Scientist: The target is a MarR family DNA-binding transcriptional regulator from Actinomycetes: MTEHRDRVAELLADWRAQYPEALAPTSELAKRIIVLAADLDEASRRILPDFDLTVAEFQILVALRRSPPPHRLKPNELSSSLLMSSGGTSNVTNELVGRRLVEREDDPDDRRSSWVRLTEEGARLAERAVRASTAAHSDVFAGAADEDVRVATDALRRLSAAVEAPRQPTPPPARATRPQSVT

The starting minibinder is: GIGAEDVEAIVERLIPYRFLFPDDDEFIRYVRRRLGEQFGGGFDDEDYSDEEIRRFIRRARRRSRFYVD

Predicted complex (target, then binder):
Amino acid sequence: MTEHRDRVAELLADWRAQYPEALAPTSELAKRIIVLAADLDEASRRILPDFDLTVAEFQILVALRRSPPPHRLKPNELSSSLLMSSGGTSNVTNELVGRRLVEREDDPDDRRSSWVRLTEEGARLAERAVRASTAAHSDVFAGAADEDVRVATDALRRLSAAVEAPRQPTPPPARATRPQSVT
Amino acid sequence: GIGAEDVEAIVERLIPYRFLFPDDDEFIRYVRRRLGEQFGGGFDDEDYSDEEIRRFIRRARRRSRFYVD
Repeated sequence: MTEHRDRVAELLADWRAQYPEALAPTSELAKRIIVLAADLDEASRRILPDFDLTVAEFQILVALRRSPPPHRLKPNELSSSLLMSSGGTSNVTNELVGRRLVEREDDPDDRRSSWVRLTEEGARLAERAVRASTAAHSDVFAGAADEDVRVATDALRRLSAAVEAPRQPTPPPARATRPQSVT
Repeated sequence: GIGAEDVEAIVERLIPYRFLFPDDDEFIRYVRRRLGEQFGGGFDDEDYSDEEIRRFIRRARRRSRFYVD
């Protein structure tokens, strides 16, 4: 393999040369986050065929395993967790039921809906797949120094907090006019 | 099977990655791969032409903060 090429740096250099107005102070950060997210996502996706799982199936199993015992959720909770339609969630859930990894359970307090619950086999599979996924994510950073990982974690925690914080009103400048809206 | 709204939702989530590909044709191939990985047999490549995928991409780009006209 040739020496690592920094595709983000190259892309930014091209924009700086051809149209620097396309860049903002946060542009490099945004692109580096996106590239790392893609690397992590690919790493976890690569292990799923070893478990005969699609990504959607894995996501349902993870959501259920993460919930408190007996590891069950309503279909709308699964849809929200997966950012999927109710029809799509139902289709994937039916596949998992057919594989006996989950099962539907009547809710005596709500006859119009049922729980989706992890089976014992589903729980064992979910646990193995989650461990493999975690190992795959760790391998993405195998070449990084522990200190760099810690520093990046601390920085990202602070950025996440800033993004989640309620917006502080900025005092208007004296006699300033409102900028025109751009659509 | 998996409907258009779930396909389009996946396309929307992939728009931030568009800059990693030299052109739309390579991105469409990536999108199809990601749809297959996401849904397995619930997604059939033949249900959606390249042109339909391009339309989903164009719509998603207009709604995304990452699109460039």

Where do they meet?

Colleague: The binder's first helix lies against the target's Leu11, Lys31, Ile34, Val35, Ala38 and Ser85. Its second meets Asp41, Arg45, Val55, Ala56 and Gln59. All structures and binding effects here are computed, not measured, and may be mistaken.

Scientist: Binder Gln38, in helix 2, touches target Val55 and hydrogen-bonds to Gln59 and, backbone to backbone, Ala56. Should Gln38 to Ser worry me?

Colleague: Yes, binding is predicted to worsen. No reliable pose emerges; serine is probably too short to reach Gln59 or cover Val55.

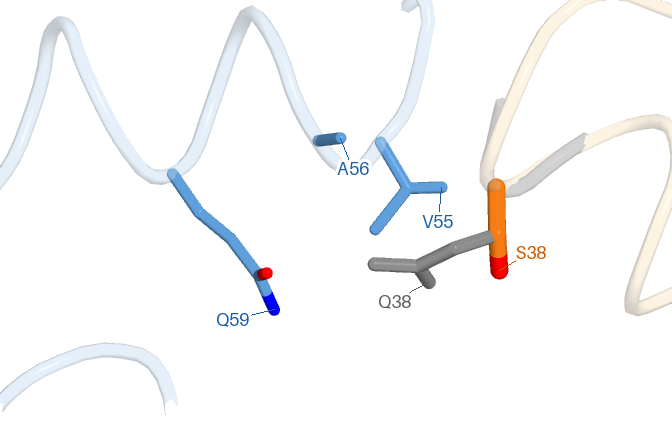
Gln38 to Ser beside target Val55, Ala56 and Gln59, with the old side chain gray, the new one orange and target residues blue. In every panel, a dashed line is a polar contact in that particular model; the text goes by what most predictions agree on, which may be fewer bonds.

Scientist: Is Phe66 to Leu bad news? That helix 3 residue has no stable target contact.

Colleague: No, predicted binding rises, making this variant the running best. Leucine makes no lasting contact either, so the interface doesn't explain the gain.

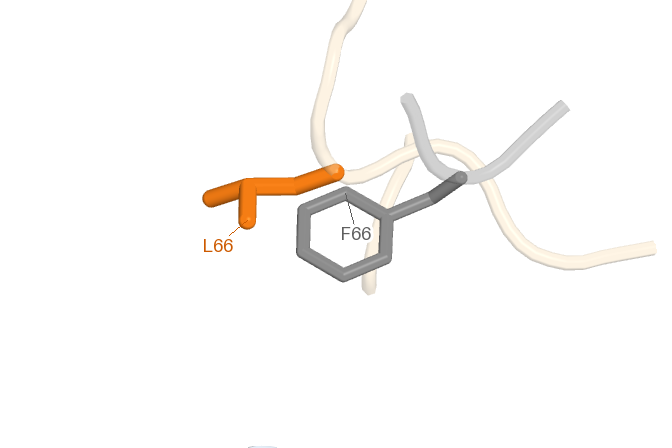
Phe66 to Leu, with the old binder overlaid on the new pose and no target residue close enough to draw.

Scientist: Glu37, in helix 2, has a salt bridge to target Arg45 and a backbone hydrogen bond with Val55. Briefly, Glu37 to Trp?

Colleague: It impairs predicted binding. Tryptophan keeps the backbone bond and rests against target Glu42 and Arg45. The binder shifts, its Tyr17 gaining a hydrogen bond to Asp41 and its Arg34 losing its packing against Arg45. The new contacts apparently can't replace the charge pair.

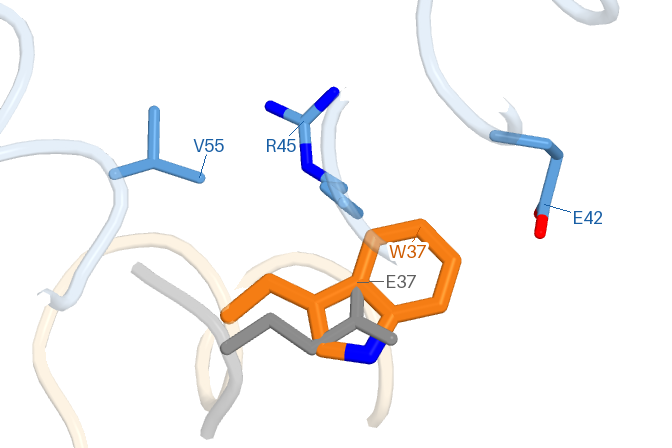
Glu37 to Trp beside target Glu42, Arg45 and Val55.

Scientist: Asp6, in helix 1, nestles against target Ser85, hydrogen-bonding to its side chain and backbone. Could Asp6 to Gln wreck binding?

Colleague: Yes, the prediction is far worse, with no dependable pose. Those bonds likely need aspartate's short reach, its charge, or both.

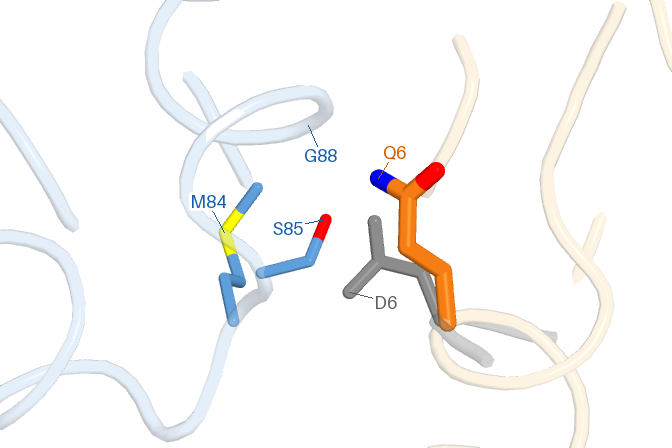
Asp6 to Gln, overlaid on the earlier design's pose, beside target Met84, Ser85 and Gly88.

Scientist: Back to Gln38, which meets target Val55, Ala56 and Gln59. Is Gln38 to His bad news?

Colleague: Yes, modelled binding suffers. Histidine keeps the backbone bond and touches Val55 and Ala56, but the Gln59 bond disappears and binder Phe39 leaves Ala56. As with serine, glutamine's polar reach seems to be what's missing.

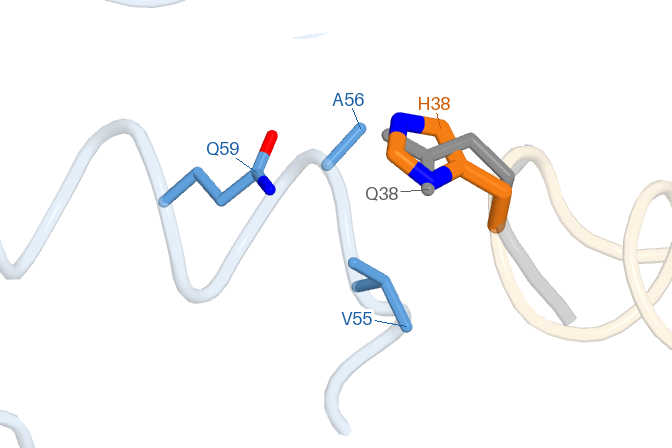
Gln38 to His beside target Val55, Ala56 and Gln59.

Scientist: And Glu37 to Tyr, replacing target Arg45's salt-bridge partner?

Colleague: It weakens predicted binding. The ring lies against Arg45, the Val55 backbone bond survives and binder Tyr17 bonds to Asp41, but Phe39 loses Ala56. Again, a neutral ring seems a poor substitute for an acid.

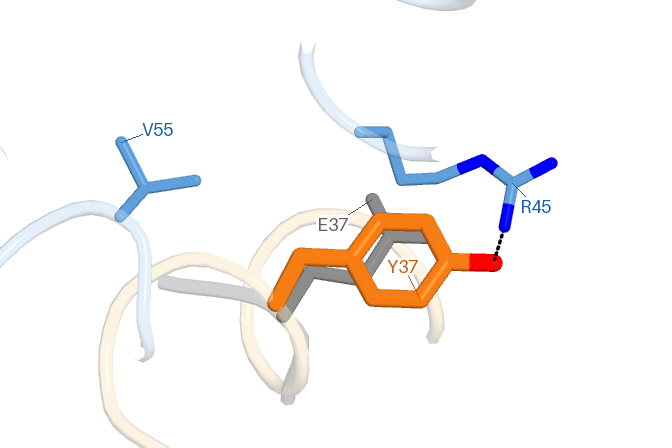
Glu37 to Tyr beside target Arg45 and Val55.

Scientist: Tyr17, in helix 1, covers target Ile34 and Ala38. Should I fear Tyr17 to Lys?

Colleague: Yes, binding is predicted to fall sharply, and the pose becomes uncertain. A flexible, charged chain presumably covers that nonpolar patch poorly.

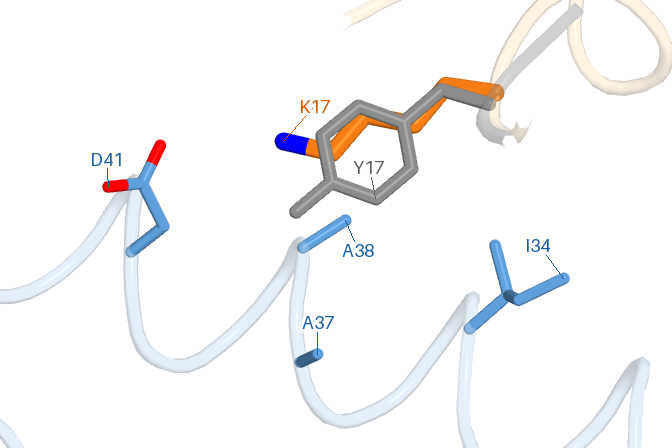
Tyr17 to Lys beside target Ile34, Ala37, Ala38 and Asp41.

Scientist: Val68, in helix 3, only grazes target Lys31. Does Val68 to Tyr spell trouble?

Colleague: No, the prediction is about the same. Tyrosine finds no stable contact, so this position probably contributes little. Valine stays.

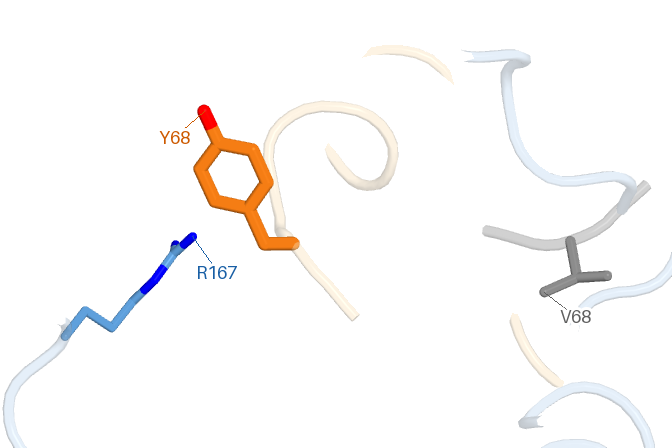
Val68 to Tyr near target Arg167, with the old binder overlaid on the new pose.

Scientist: Gly40, in the loop after helix 2, brushes target Thr54. What does Gly40 to Tyr do?

Colleague: It lowers predicted binding, although tyrosine now rests against Thr54. The contacts don't explain that; perhaps the loop needs glycine's backbone freedom here.

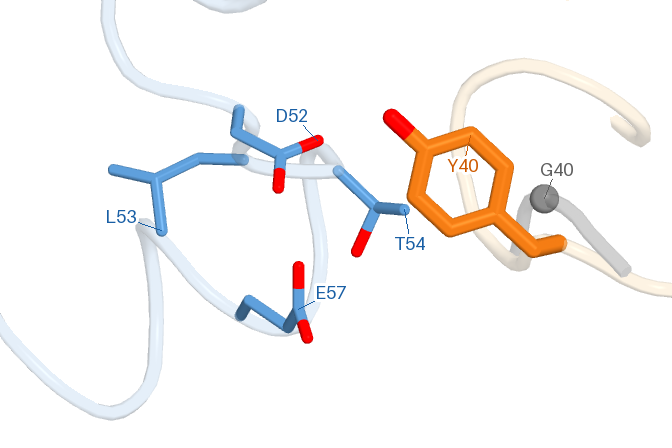
Gly40 to Tyr beside target Asp52, Leu53, Thr54 and Glu57.

Scientist: I'm uneasy about Glu37 to Val, at the link to target Arg45 and Val55. Should I be?

Colleague: Yes, modelled binding is far worse, without a trustworthy pose. Valine cannot form the salt bridge, and branching next to the backbone may also strain the helix.

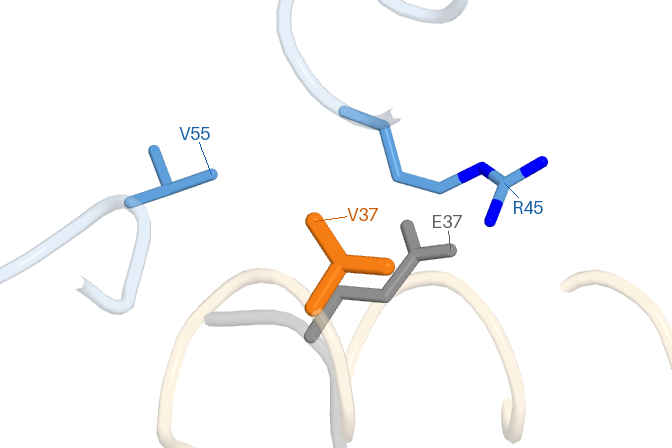
Glu37 to Val beside target Arg45 and Val55.

Scientist: In the running best, Pro16 in helix 1 only skims target Ile34. Is Pro16 to Ile bad news?

Colleague: No, predicted binding rises, and this becomes the running best, keeping Leu66. Isoleucine settles against Ile34, plausibly burying more nonpolar surface. Removing proline may also steady the helix.

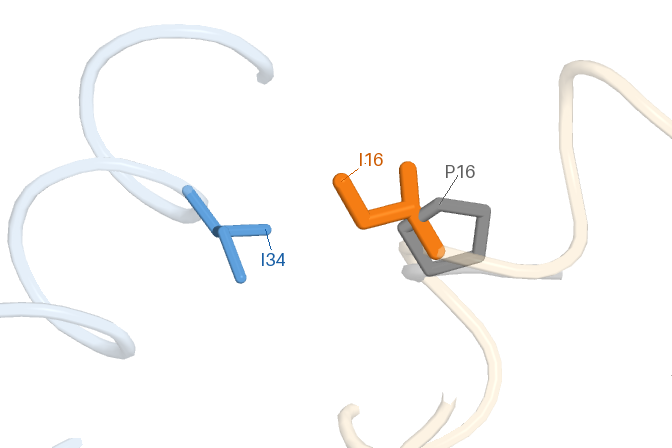
Pro16 to Ile beside target Ile34.

Scientist: Glu37 still pairs with target Arg45 and bonds to Val55. Briefly, Glu37 to Thr?

Colleague: It impairs predicted binding. Threonine keeps only the Val55 backbone bond. Binder Gln38 loses a backbone bond to Thr54, and Arg33 moves away from the like-charged Arg45. Every replacement here has lost the salt bridge, the likely shared cause.

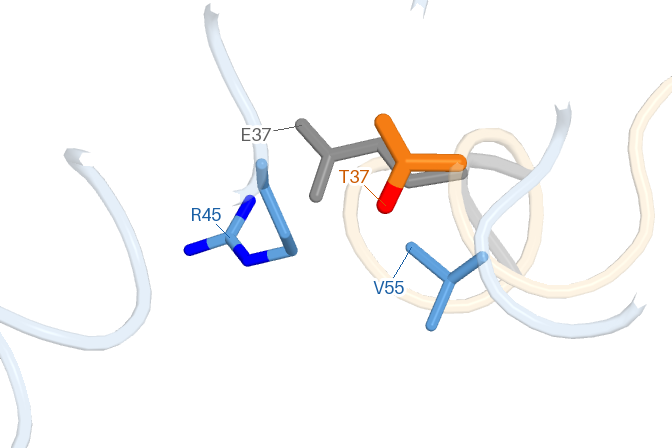
Glu37 to Thr beside target Arg45 and Val55.

Scientist: Gly42, in the loop after helix 2, has no lasting target contact. Might Gly42 to Leu wreck binding?

Colleague: No, it is expected to enhance it, and joins Ile16 and Leu66 in the running best. The pose shifts, and leucine lies against target Asn91, Val92 and Glu95. It probably adds a hydrophobic foothold where glycine offered no side chain.

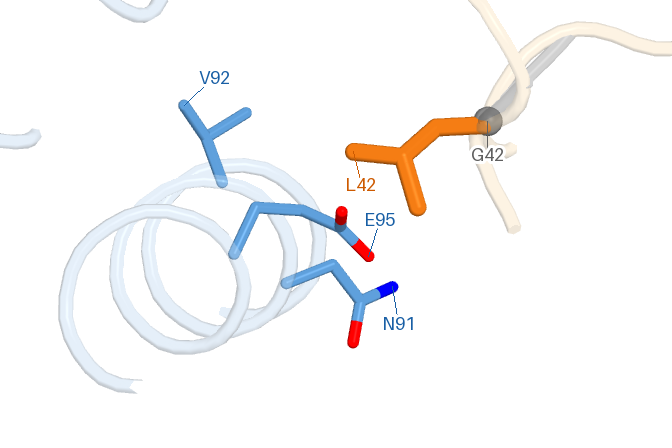
Gly42 to Leu beside target Asn91, Val92 and Glu95.

Scientist: Ala9, in helix 1, lightly touches target Leu83. Is Ala9 to Ser bad news?

Colleague: No, it's neutral in the prediction, so alanine stays. Serine hydrogen-bonds to Leu83's backbone, but the binder shifts, its Arg13 losing a bond to that backbone and its Glu5 leaving Ser85. Gain and losses may cancel.

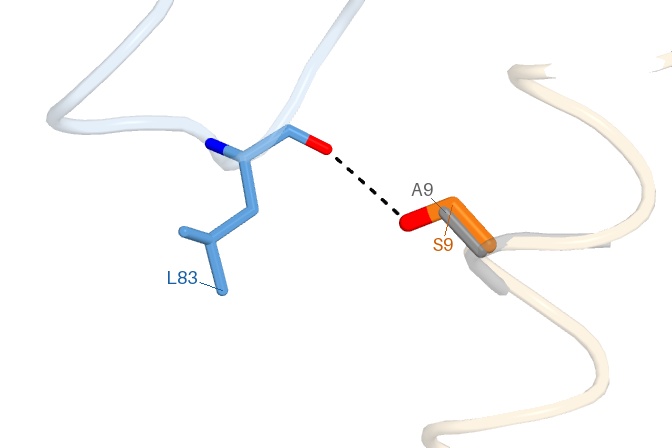
Ala9 to Ser beside target Leu83.

Scientist: And Arg54 to Lys, in helix 3, where arginine has no stable target contact?

Colleague: Essentially no predicted effect. Lysine keeps the charge and likewise engages nothing on the target, which probably explains it. Arginine stays.

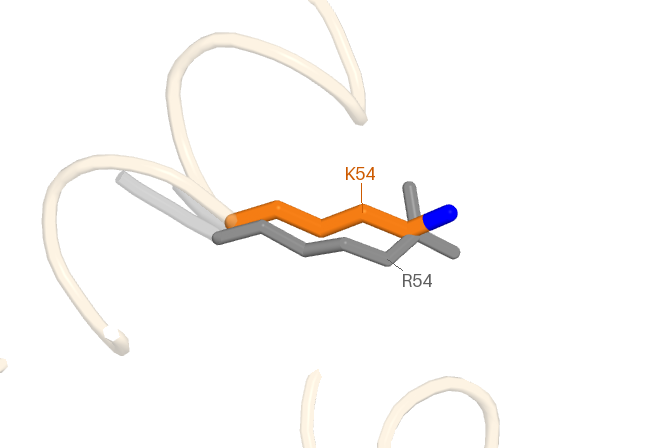
Arg54 to Lys, with no target residue close enough to draw.

Scientist: Tyr17 still covers target Ile34 and Ala38. With Ile16 and Leu42 in place, should Tyr17 to Lys worry me?

Colleague: Yes, predicted binding worsens, though less severely than before. Lysine touches Ala38 but loses Ile34. The added hydrophobic contacts may cushion the loss, yet the patch still seems to prefer the ring.

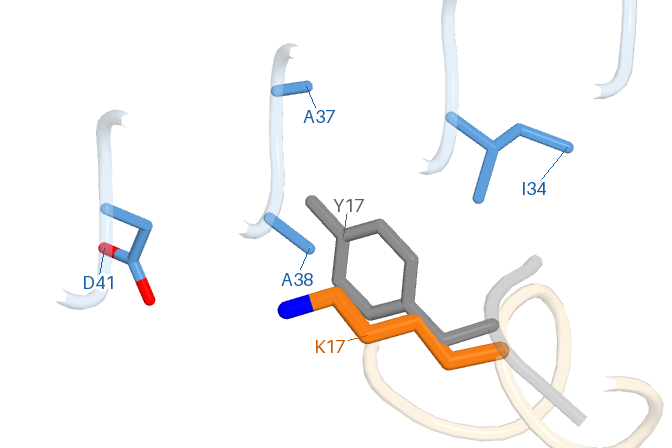
Tyr17 to Lys in the updated binder, beside target Ile34, Ala37, Ala38 and Asp41.

Scientist: Arg13, in helix 1, hydrogen-bonds to the backbone of target Leu82 and Leu83. Does Arg13 to Glu spell trouble?

Colleague: No, modelled binding is about the same, and arginine stays. The pose shifts and glutamate holds no stable contact. Those bonds appear dispensable, perhaps because water can replace them.

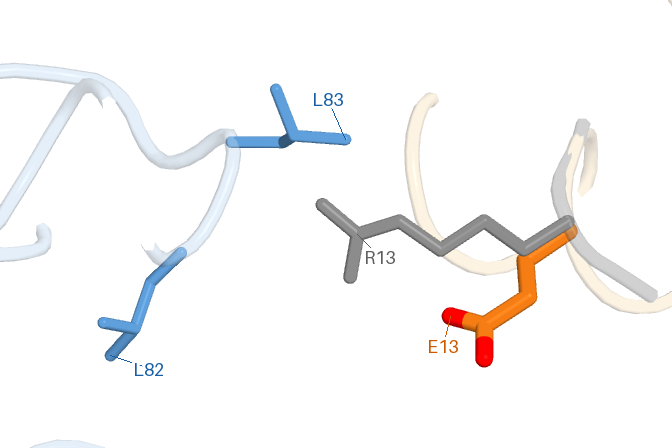
Arg13 to Glu beside target Leu82 and Leu83.

Scientist: Arg34, in helix 2, forms a salt bridge with target Asp41 and lies against Arg45 despite their like charges. Briefly, Arg34 to Trp?

Colleague: It impairs predicted binding. Tryptophan hydrogen-bonds to Asp41 and still touches Arg45, but the pose shifts. Binder Gln38 gains packing against Ala56, Arg13 loses its Leu82 and Leu83 bonds, and Arg33 moves away from Arg45. Losing the salt bridge likely outweighs any relief from repulsion.

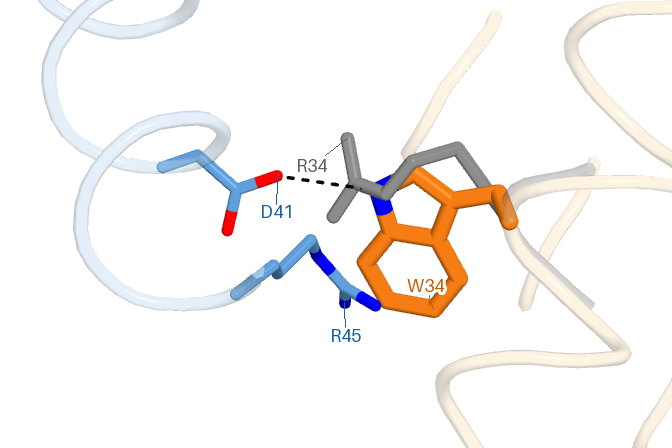
Arg34 to Trp beside target Asp41 and Arg45.

Scientist: Which design comes out best overall?

Colleague: The one carrying the swaps Phe66 to Leu, Pro16 to Ile and Gly42 to Leu. It is predicted to bind far better than the start, with a confidently modelled interface: GIGAEDVEAIVERLIIYRFLFPDDDEFIRYVRRRLGEQFGGLFDDEDYSDEEIRRFIRRARRRSRLYVD

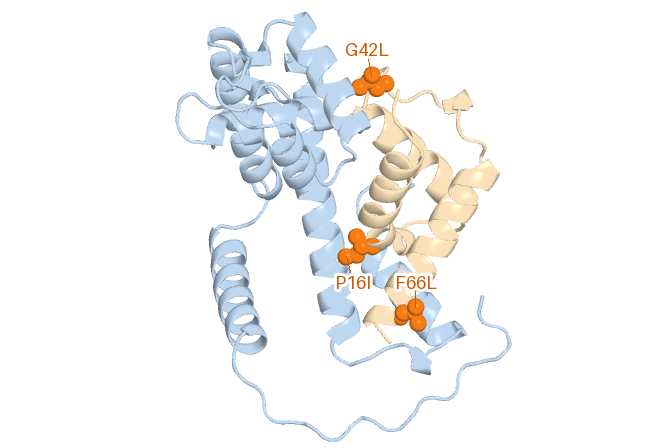
The whole final complex, with the target pale blue, the binder pale orange and side chains that differ from the start as orange spheres.

Scientist: So what does this target want from a binder?

Colleague: The predictions favor hydrophobic cover around target Ile34, from binder Ile16 and the ring of Tyr17. Phe19 also sits there, against Leu11, Lys31, Ile34 and Val35, though no variant tests it. Binder Leu42 adds a nonpolar contact at target Val92 and its neighbors.

They also favor closely matched polar partners: binder Asp6 for target Ser85, Arg34 for Asp41, Glu37 for Arg45, and Gln38 for Gln59. Binder positions 9, 13, 54 and 68 tolerate the swaps tried, while Leu66 helps for reasons the contacts don't show.

On these predictions, avoid trading either salt bridge for neutral packing, changing the reach of Asp6 or Gln38, putting lysine at position 17, or replacing Gly40 with a bulky ring.